# Fitting a helical minibinder to Si:ch1073-204b8.1

How can a small helical protein cover a patch of aromatic and aliphatic side chains while also satisfying the charges around it? That is the problem posed by this site on Si:ch1073-204b8.1, from Percomorphaceae, where tyrosines and an isoleucine lie among acidic and basic groups. All structures and binding effects described here are computed, and none is measured.

Target sequence, possibly one domain of the protein: FWKEKYYLTYFLFPLSVVQAWSVLCAGHHNRVRACDAYGCNGLYKAVDLVCDDYSIINTPFSGSLAGPVSRKDPAGYQFDGVKLLSDVHCVKIFNIRPYRYSGPVTQGEALGYLLPLQEQFPGITSHLELQMCDGTDPSPFI

Starting binder, 77 residues: PEDFEAMRKLFEQVQNSTDKDEIISLLTQILNAAKDRELKKLVAKLIPVYLDYGFKNKEKIKETEEKILKLMDELEQ

Co-folded model of the target and the binder:
């Protein structure tokens, strides 16, 4: 690594790296869900980020929306969302109503809103669920 | 506290707009400003009506808008 190149990159990139995955839930920094009556974070190779019902969900990085995603928990409840990918990352974001399912999006753009978890699960800590498409841990990027 | 005057001004712009993308942006701003859970729910219900049907579902648009305006009046009292 060339030291002058690293020095300039250091001063120019710290905000860029943070910006790639900053603030998914409008109004606060990313906060990982703690344990509640319905479980704890990380059960399905995902990160649960605290987010109030109906909050706006921001686009974590610029890229393209790649269609709807869906999963069921062991009890059979369905959780819907959207896939987002760029040249370097691919994520699925669950428990949201996206405004679109395809096309380009820009970091910080309003992606949609959180679906009301507390209507189905009284006492749950409302959250979105973030997964890497390859099943690796997203925690380093939050 | 909620700013009902600001939300009403935004909602007036929704009602006067003929641009779906503008309406979604305005409804997003209203949803961010609202604090009452039932108000958030009604505004959130209106968003997919515009996303999925544009202006075609006039009865649902009218019904939901009337409920929103009534609830804002009730909450401000």
């Amino acid at each position: 690594f060339w030291k002058e190149k690293y020095y300039l990159t250091y001063f120019l990139f710290p905000l860029s790296v943070v910006q790639a995955w900053s603030v998914l839930c409008a109004g606060h920094h990313n906060r990982v869900r703690a344990c509640d009556a319905y479980g704890c974070n990380g059960l399905y190779k995902a990160v649960d980020l605290v987010c109030d019902d109906y909050s706006i969900i921001n686009t974590p990085f610029s890229g393209s929306l790649a269609g709807p995603v869906s999963r069921k928990d062991p009890a059979g409840y369905q959780f819907d969302g959207v896939k987002l990918l760029s040249d370097v990352h691919c994520v699925k974001i669950f428990n949201i109503r996206p405004y679109r399912y395809s096309g380009p999006v820009t970091q910080g753009e309003a992606l949609g809103y959180l679906l009301p978890l507390q209507e189905q699960f009284p006492g749950i800590t409302s959250h979105l669920e973030l997964q890497m498409c390859d099943g690796t841990d997203p925690s380093p990027f939050i | 506290p909620e700013d009902f005057e600001a939300m009403r001004k935004l909602f007036e712009q929704v009602q006067n707009s003929t641009d779906k993308d503008e309406i979604i942006s305005l409804l997003t701003q209203i949803l961010n400003a609202a604090k009452d859970r039932e108000l958030k729910k009604l505004v959130a219900k209106l968003i997919p009506v515009y996303l999925d049907y544009g202006f075609k579902n006039k009865e649902k648009i009218k019904e939901t808008e009337e409920k929103i305006l009534k609830l804002m009046d009730e909450l401000e009292q």

The target presents Tyr54, Ile56, Arg97 and Tyr113 on strands, and Asp53, Tyr99 and Glu119 on loops. The binder's second helix meets this surface through Ile24, Thr28, Leu31 and Asn32. Its third helix packs against the tyrosines and forms salt bridges to Asp53, Glu119 and Arg97. Every mutation below is in the binder, and each variant is made from and compared with the running best, initially the starting design.

## Arg37→Tyr

Hypothetically, would Arg37→Tyr make the binder worse or better at binding the target?

Prediction: Much better. Arg37, in the third helix, forms a salt bridge with the target's Asp53. Tyrosine gives this up but packs against Asp53, Tyr54 and Glu119, and hydrogen-bonds to Glu119. A broad ring with a polar tip plausibly suits this partly aromatic, partly acidic corner. The variant becomes the running best.

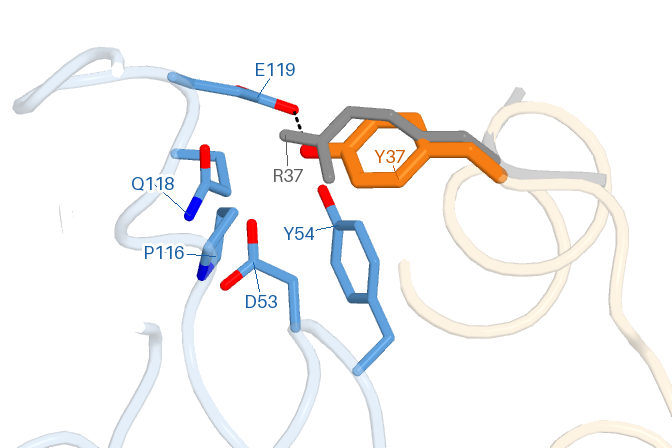
Arg37→Tyr near target Asp53, Tyr54 and Glu119, with the old side chain gray, the new one orange and target residues blue. Only one of the repeated predictions is pictured each time, with dashes for its possible hydrogen bonds; the discussion ignores those that don't recur across predictions.

## Leu51→Phe

Is the effect of Leu51→Phe on affinity enhancing, neutral or detrimental?

Prediction: Strongly detrimental. Leu51, farther along the third helix, rests against the target's Tyr99. With phenylalanine, the binder has no reliable modelled placement, so there are no new contacts to interpret. The rigid ring may fit poorly where a branched aliphatic chain sits. Leucine stays.

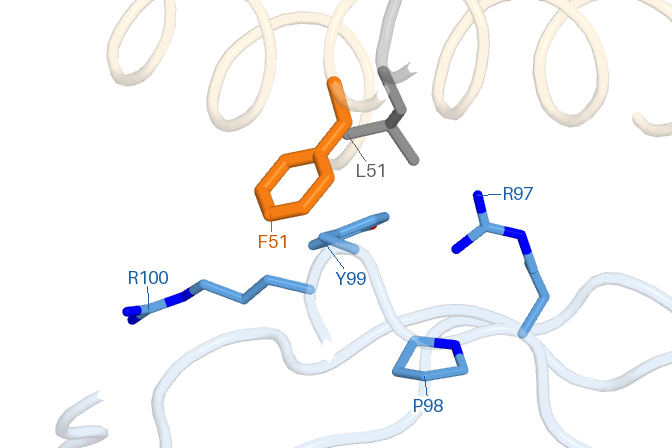
Leu51→Phe beside target Arg97, Pro98, Tyr99 and Arg100.

## Lys41→Met

Relative to the running best, is the Lys41→Met variant a tighter or a looser binder?

Prediction: Far looser. Lys41, in the third helix, lies against the target's Tyr54 and pairs its charge with Glu119. Methionine has a similar shape but cannot form that salt bridge. The variant yields no trustworthy bound arrangement, however, so the cause remains uncertain. It is discarded.

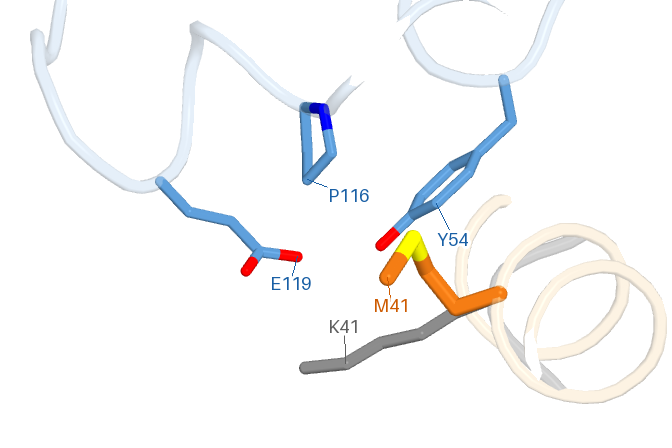
Lys41→Met, with the variant laid onto the earlier design's pose, near target Tyr54, Pro116 and Glu119.

## Ala44→Trp

What would you expect Ala44→Trp to do to binding strength, if anything?

Prediction: Probably weaken it greatly. Ala44, in the third helix, nestles against the target's Tyr54 and Tyr113, and a backbone hydrogen bond links it to Tyr113. The tryptophan variant cannot be positioned on the target with confidence. A likely explanation is that space suited to a methyl group cannot hold an indole. Alanine is retained.

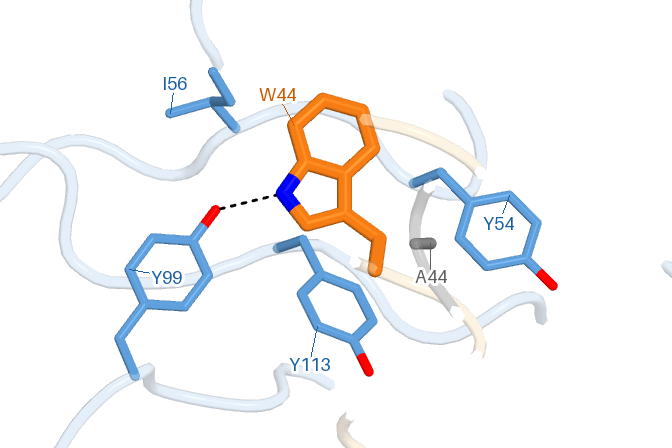
Ala44→Trp among target Tyr54, Ile56, Tyr99 and Tyr113.

## Pro48→Asp

Is the Pro48→Asp variant a stronger binder?

Prediction: Yes, stronger. Pro48, in the third helix, only grazes the target's Arg97 and Tyr113. Aspartate forms a salt bridge with Arg97 and both packs against and hydrogen-bonds to Tyr113. Its carboxylate appears well matched to these two donors, and removing proline may also ease the helix.

Nearby, the binder's Thr28 gains packing on Tyr99 and Leu51 on Arg97, while Ala44 loses its backbone hydrogen bond and Ile47 its packing with Tyr113. The running best now carries Arg37→Tyr/Pro48→Asp.

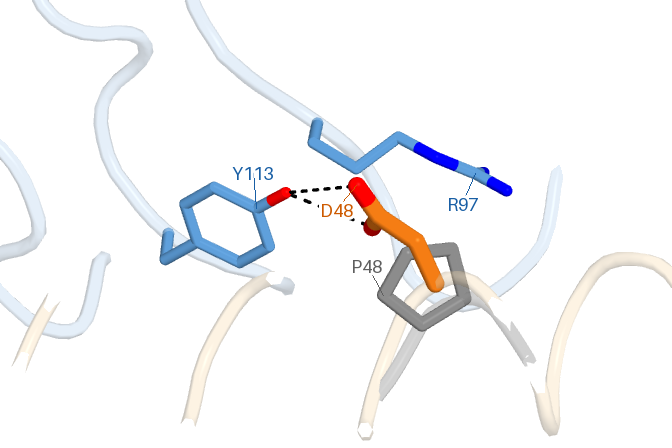
Pro48→Asp beside target Arg97 and Tyr113.

## Leu51→Phe with Asp48 in place

Judge Leu51→Phe in this background: does binding drop?

Prediction: Yes, it drops sharply. Leucine now lies against the target's Arg97 and Tyr99. Phenylalanine touches both and extends to Arg100 and Tyr101, yet the wider reach brings no benefit. The contacts alone do not explain the loss, although a poor fit for the ring would agree with both phenylalanine variants. Leucine stays.

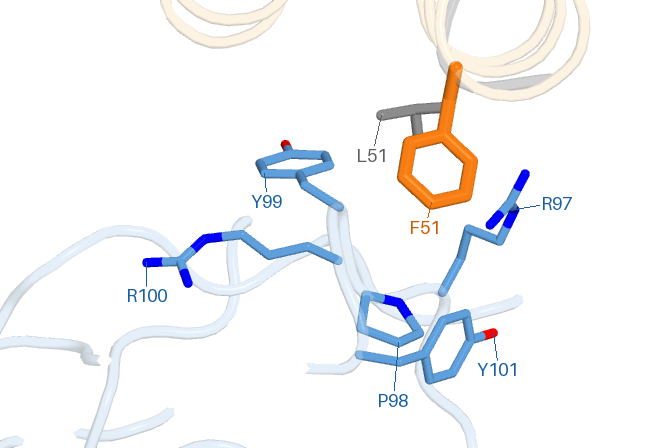
Leu51→Phe near target Arg97, Tyr99, Arg100 and Tyr101.

## Lys40→Tyr

Would Lys40→Tyr make this binder worse or better at binding?

Prediction: Worse. Both side chains at this third-helix position pack against the target's Tyr54, so the ring finds no new partner. Meanwhile, the binder's Tyr37 loses its packing on Asp53, suggesting that added bulk disturbs a neighbour one helical turn away. The mutation is not kept.

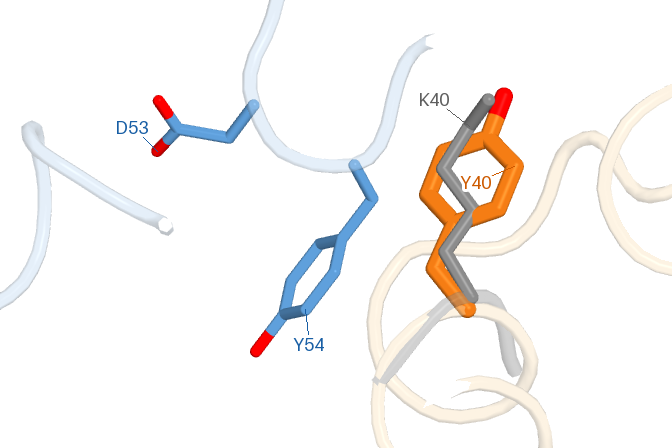
Lys40→Tyr beside target Asp53 and Tyr54.

## Lys41→His

How would you classify the effect of Lys41→His on affinity: enhancing, neutral or detrimental?

Prediction: Neutral. Histidine keeps the packing on the target's Tyr54 and adds a hydrogen bond to it, but gives up the salt bridge with Glu119. The binder also loses Tyr37's hydrogen bond to Glu119 and Thr28's packing on Tyr99. The salt bridge therefore seems dispensable in this background. The running best is unchanged.

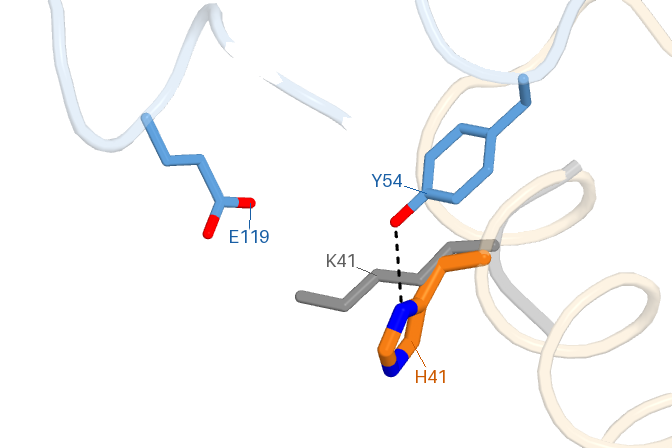
Lys41→His beside target Tyr54 and Glu119.

## Lys41→Asp

Does the Lys41→Asp variant bind more tightly or more loosely than the running best?

Prediction: More loosely. Like histidine, aspartate packs against and hydrogen-bonds to the target's Tyr54, but it puts a negative charge where lysine paired with Glu119. The binder's Tyr37 loses both its packing and its hydrogen bond with Glu119, and Asp48 loses packing on Tyr113. Repulsion between carboxylates is a reasonable inference. Lysine remains.

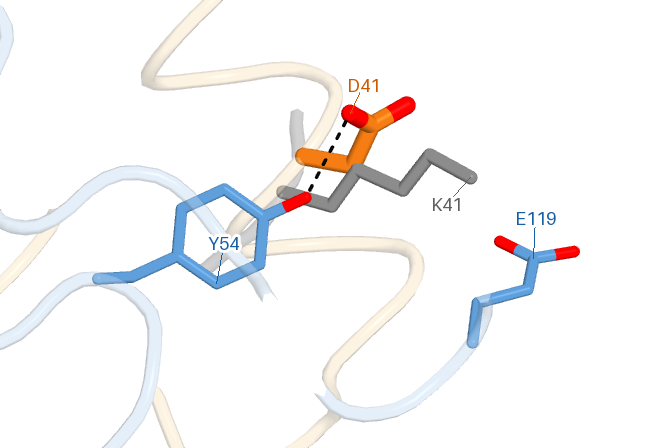
Lys41→Asp beside target Tyr54 and Glu119.

## Lys41→Leu

What, if anything, should Lys41→Leu do to the strength of binding?

Prediction: Probably nothing. Leucine preserves packing on the target's Tyr54, while the salt bridge and Tyr37's contacts with Glu119 disappear. This suggests that those lost contacts do not by themselves account for the aspartate result. Missing charge is also an incomplete explanation for methionine, though that variant lacked Asp48 and is not directly comparable. Leucine is not adopted.

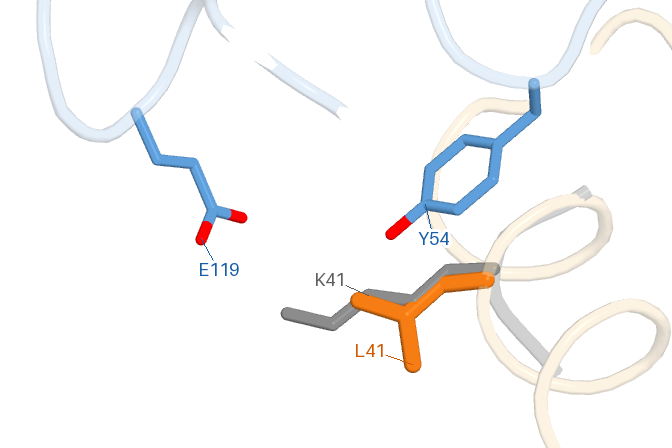
Lys41→Leu beside target Tyr54 and Glu119.

## Gln15→Met

Does Gln15→Met give a stronger binder?

Prediction: No, it binds about as well. Position 15 lies in the binder's first helix, where neither side chain makes a lasting contact with the target. The extra hydrophobic surface has no target partner, and the running best keeps glutamine.

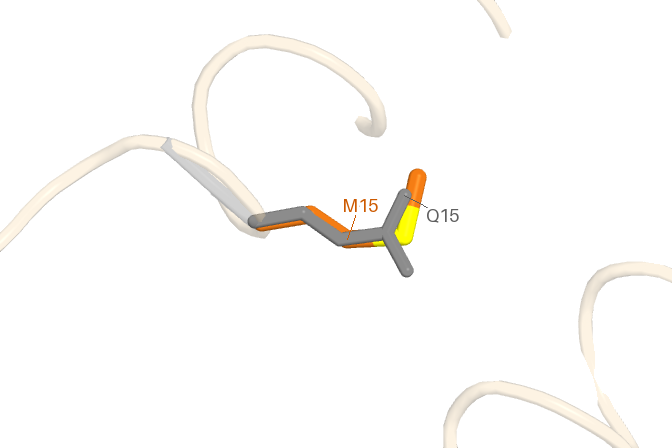
Gln15→Met, with no target residue close enough to be drawn.

## Asp52→Glu

Judge the Asp52→Glu variant: does binding fall?

Prediction: No, it holds steady. Asp52, in the third helix, forms a salt bridge with the target's Arg97, whereas the longer glutamate only brushes that residue. The charge is preserved and the binder's Asp48 still pairs with Arg97, which may explain the tolerance. Aspartate is retained.

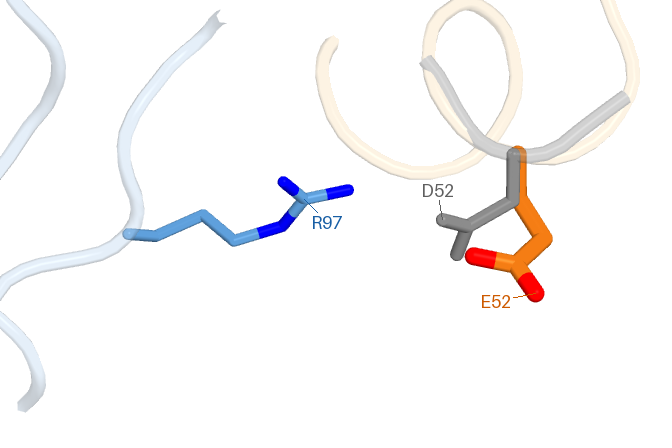
Asp52→Glu beside target Arg97.

## Thr28→Lys

Hypothetically, would Thr28→Lys leave binding worse or better?

Prediction: Much worse. Thr28, in the second helix, packs against the target's Ile56 and Tyr99 and hydrogen-bonds to Tyr99. Lysine keeps only the packing on Tyr99, and the binder's Ile24 loses its contact with that ring. Threonine's compact pairing of methyl and hydroxyl groups apparently suits this spot in a way that a long, charged chain does not. Threonine stays.

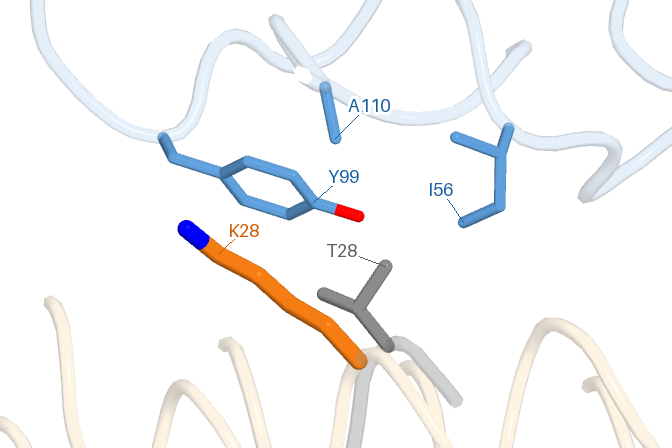
Thr28→Lys near target Ile56, Tyr99 and Ala110.

## Lys40→Gly

Classify the effect of Lys40→Gly on affinity: enhancing, neutral or detrimental?

Prediction: Neutral. Without a side chain, position 40 has almost no contact with the target's Tyr54, but the binder's Leu31 gains packing on that ring, perhaps compensating. Together with the tyrosine variant, this suggests that the position tolerates losing bulk better than gaining it. The running best keeps lysine.

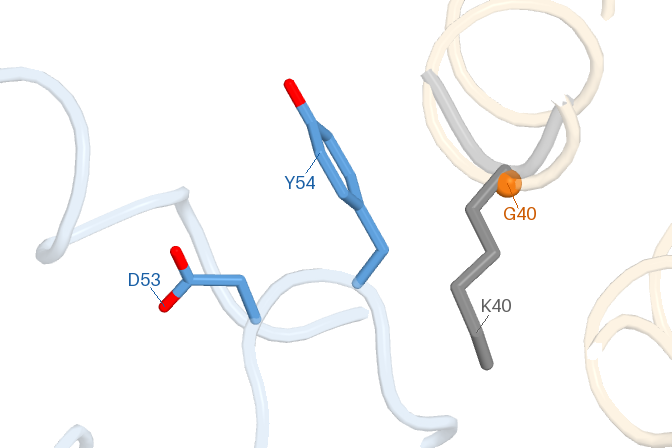
Lys40→Gly beside target Asp53 and Tyr54.

## Glu2→Met

Compared with the running best, is the Glu2→Met variant a tighter or a looser binder?

Prediction: Neither; affinity roughly matches. Position 2 sits in a loop at the binder's N-terminus, and neither residue engages the target consistently. Removing a charge here apparently matters little to the interface, and the mutation is not carried forward.

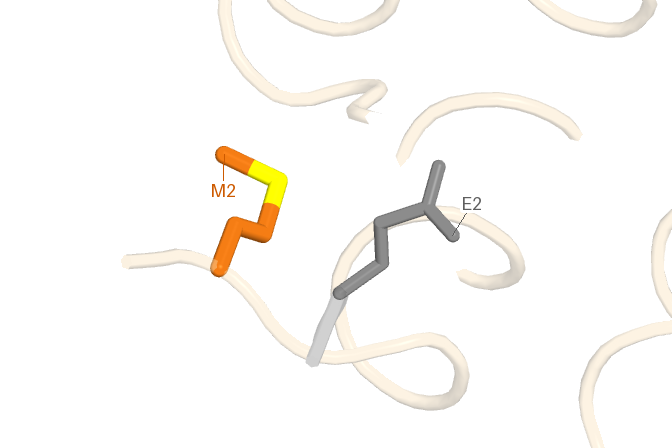
Glu2→Met, with the old binder laid onto the new pose and no target residue near enough to be drawn.

## Tyr37→Arg

What would you expect the reversion Tyr37→Arg to do to binding, if anything?

Prediction: Probably nothing. Arginine packs against the target's Asp53 and restores the original salt bridge, giving up tyrosine's contacts with Tyr54 and Glu119. The contacts do not explain why this exchange mattered so much earlier. One possibility is that Asp48 now secures the helix well enough for either residue to serve. Tyrosine stays in the running best.

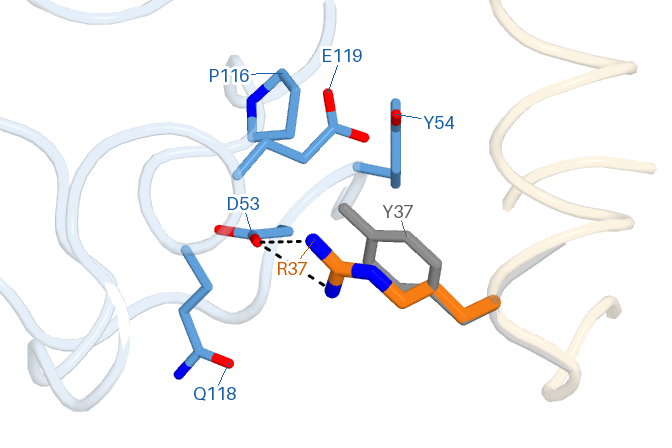
Tyr37→Arg near target Asp53, Tyr54 and Glu119.

## Leu51→Tyr

Is the Leu51→Tyr variant a stronger binder?

Prediction: No, it is far weaker. Tyrosine keeps leucine's contacts with the target's Arg97 and Tyr99, reaches Arg100, and hydrogen-bonds to the backbone of Tyr99. As with phenylalanine, the added contacts do not explain the decline. Taken together, the variants suggest that an aromatic ring is the wrong shape here. Leucine is retained.

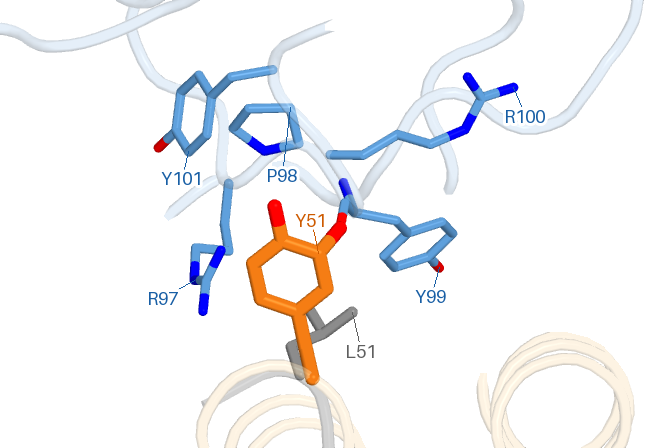
Leu51→Tyr near target Arg97, Tyr99 and Arg100.

## The resulting design

The overall best carries Arg37→Tyr/Pro48→Asp. It is predicted to bind far better than the starting design, and its interface is modelled with confidence.

Final sequence: PEDFEAMRKLFEQVQNSTDKDEIISLLTQILNAAKDYELKKLVAKLIDVYLDYGFKNKEKIKETEEKILKLMDELEQ

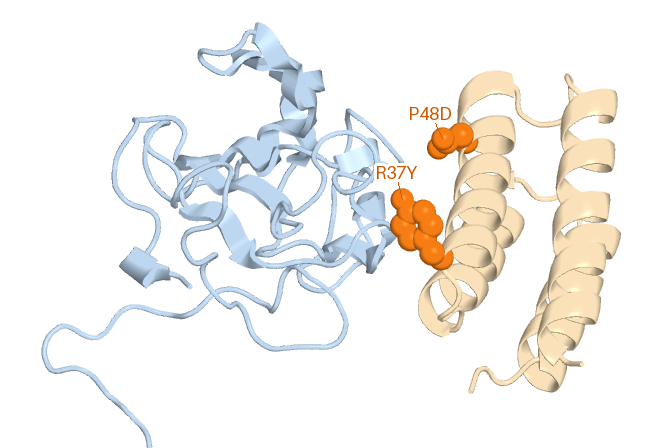
The final complex, with the target pale blue, the binder pale orange and the side chains that differ from the start as orange spheres.

## What this target wants from a binder

The predictions favor compact side chains against the target's Tyr54, Ile56, Tyr99 and Tyr113. On the binder, that means threonine at 28 for packing and hydrogen bonding, alanine at 44 and leucine at 51. Ile24, Leu31, Asn32 and Ile47 complete this surface, though no variant tests them.

At the polar margins, the predictions favor aspartate at binder position 48, where it engages the target's Arg97 and Tyr113, while either acidic residue serves at 52. Tyrosine is favored at 37, although arginine does about as well once Asp48 is present. In that background, position 41 accepts lysine, histidine or leucine against the target's Tyr54, and position 40 accepts lysine or glycine.

The substitutions to avoid, on these predictions, are aromatic rings at 40, 44 and 51, lysine at 28, and aspartate at 41 near the target's Glu119. Methionine at 41 also fares badly in the one background tried. Mutations away from the interface, at 2 and 15, offer no computed gain.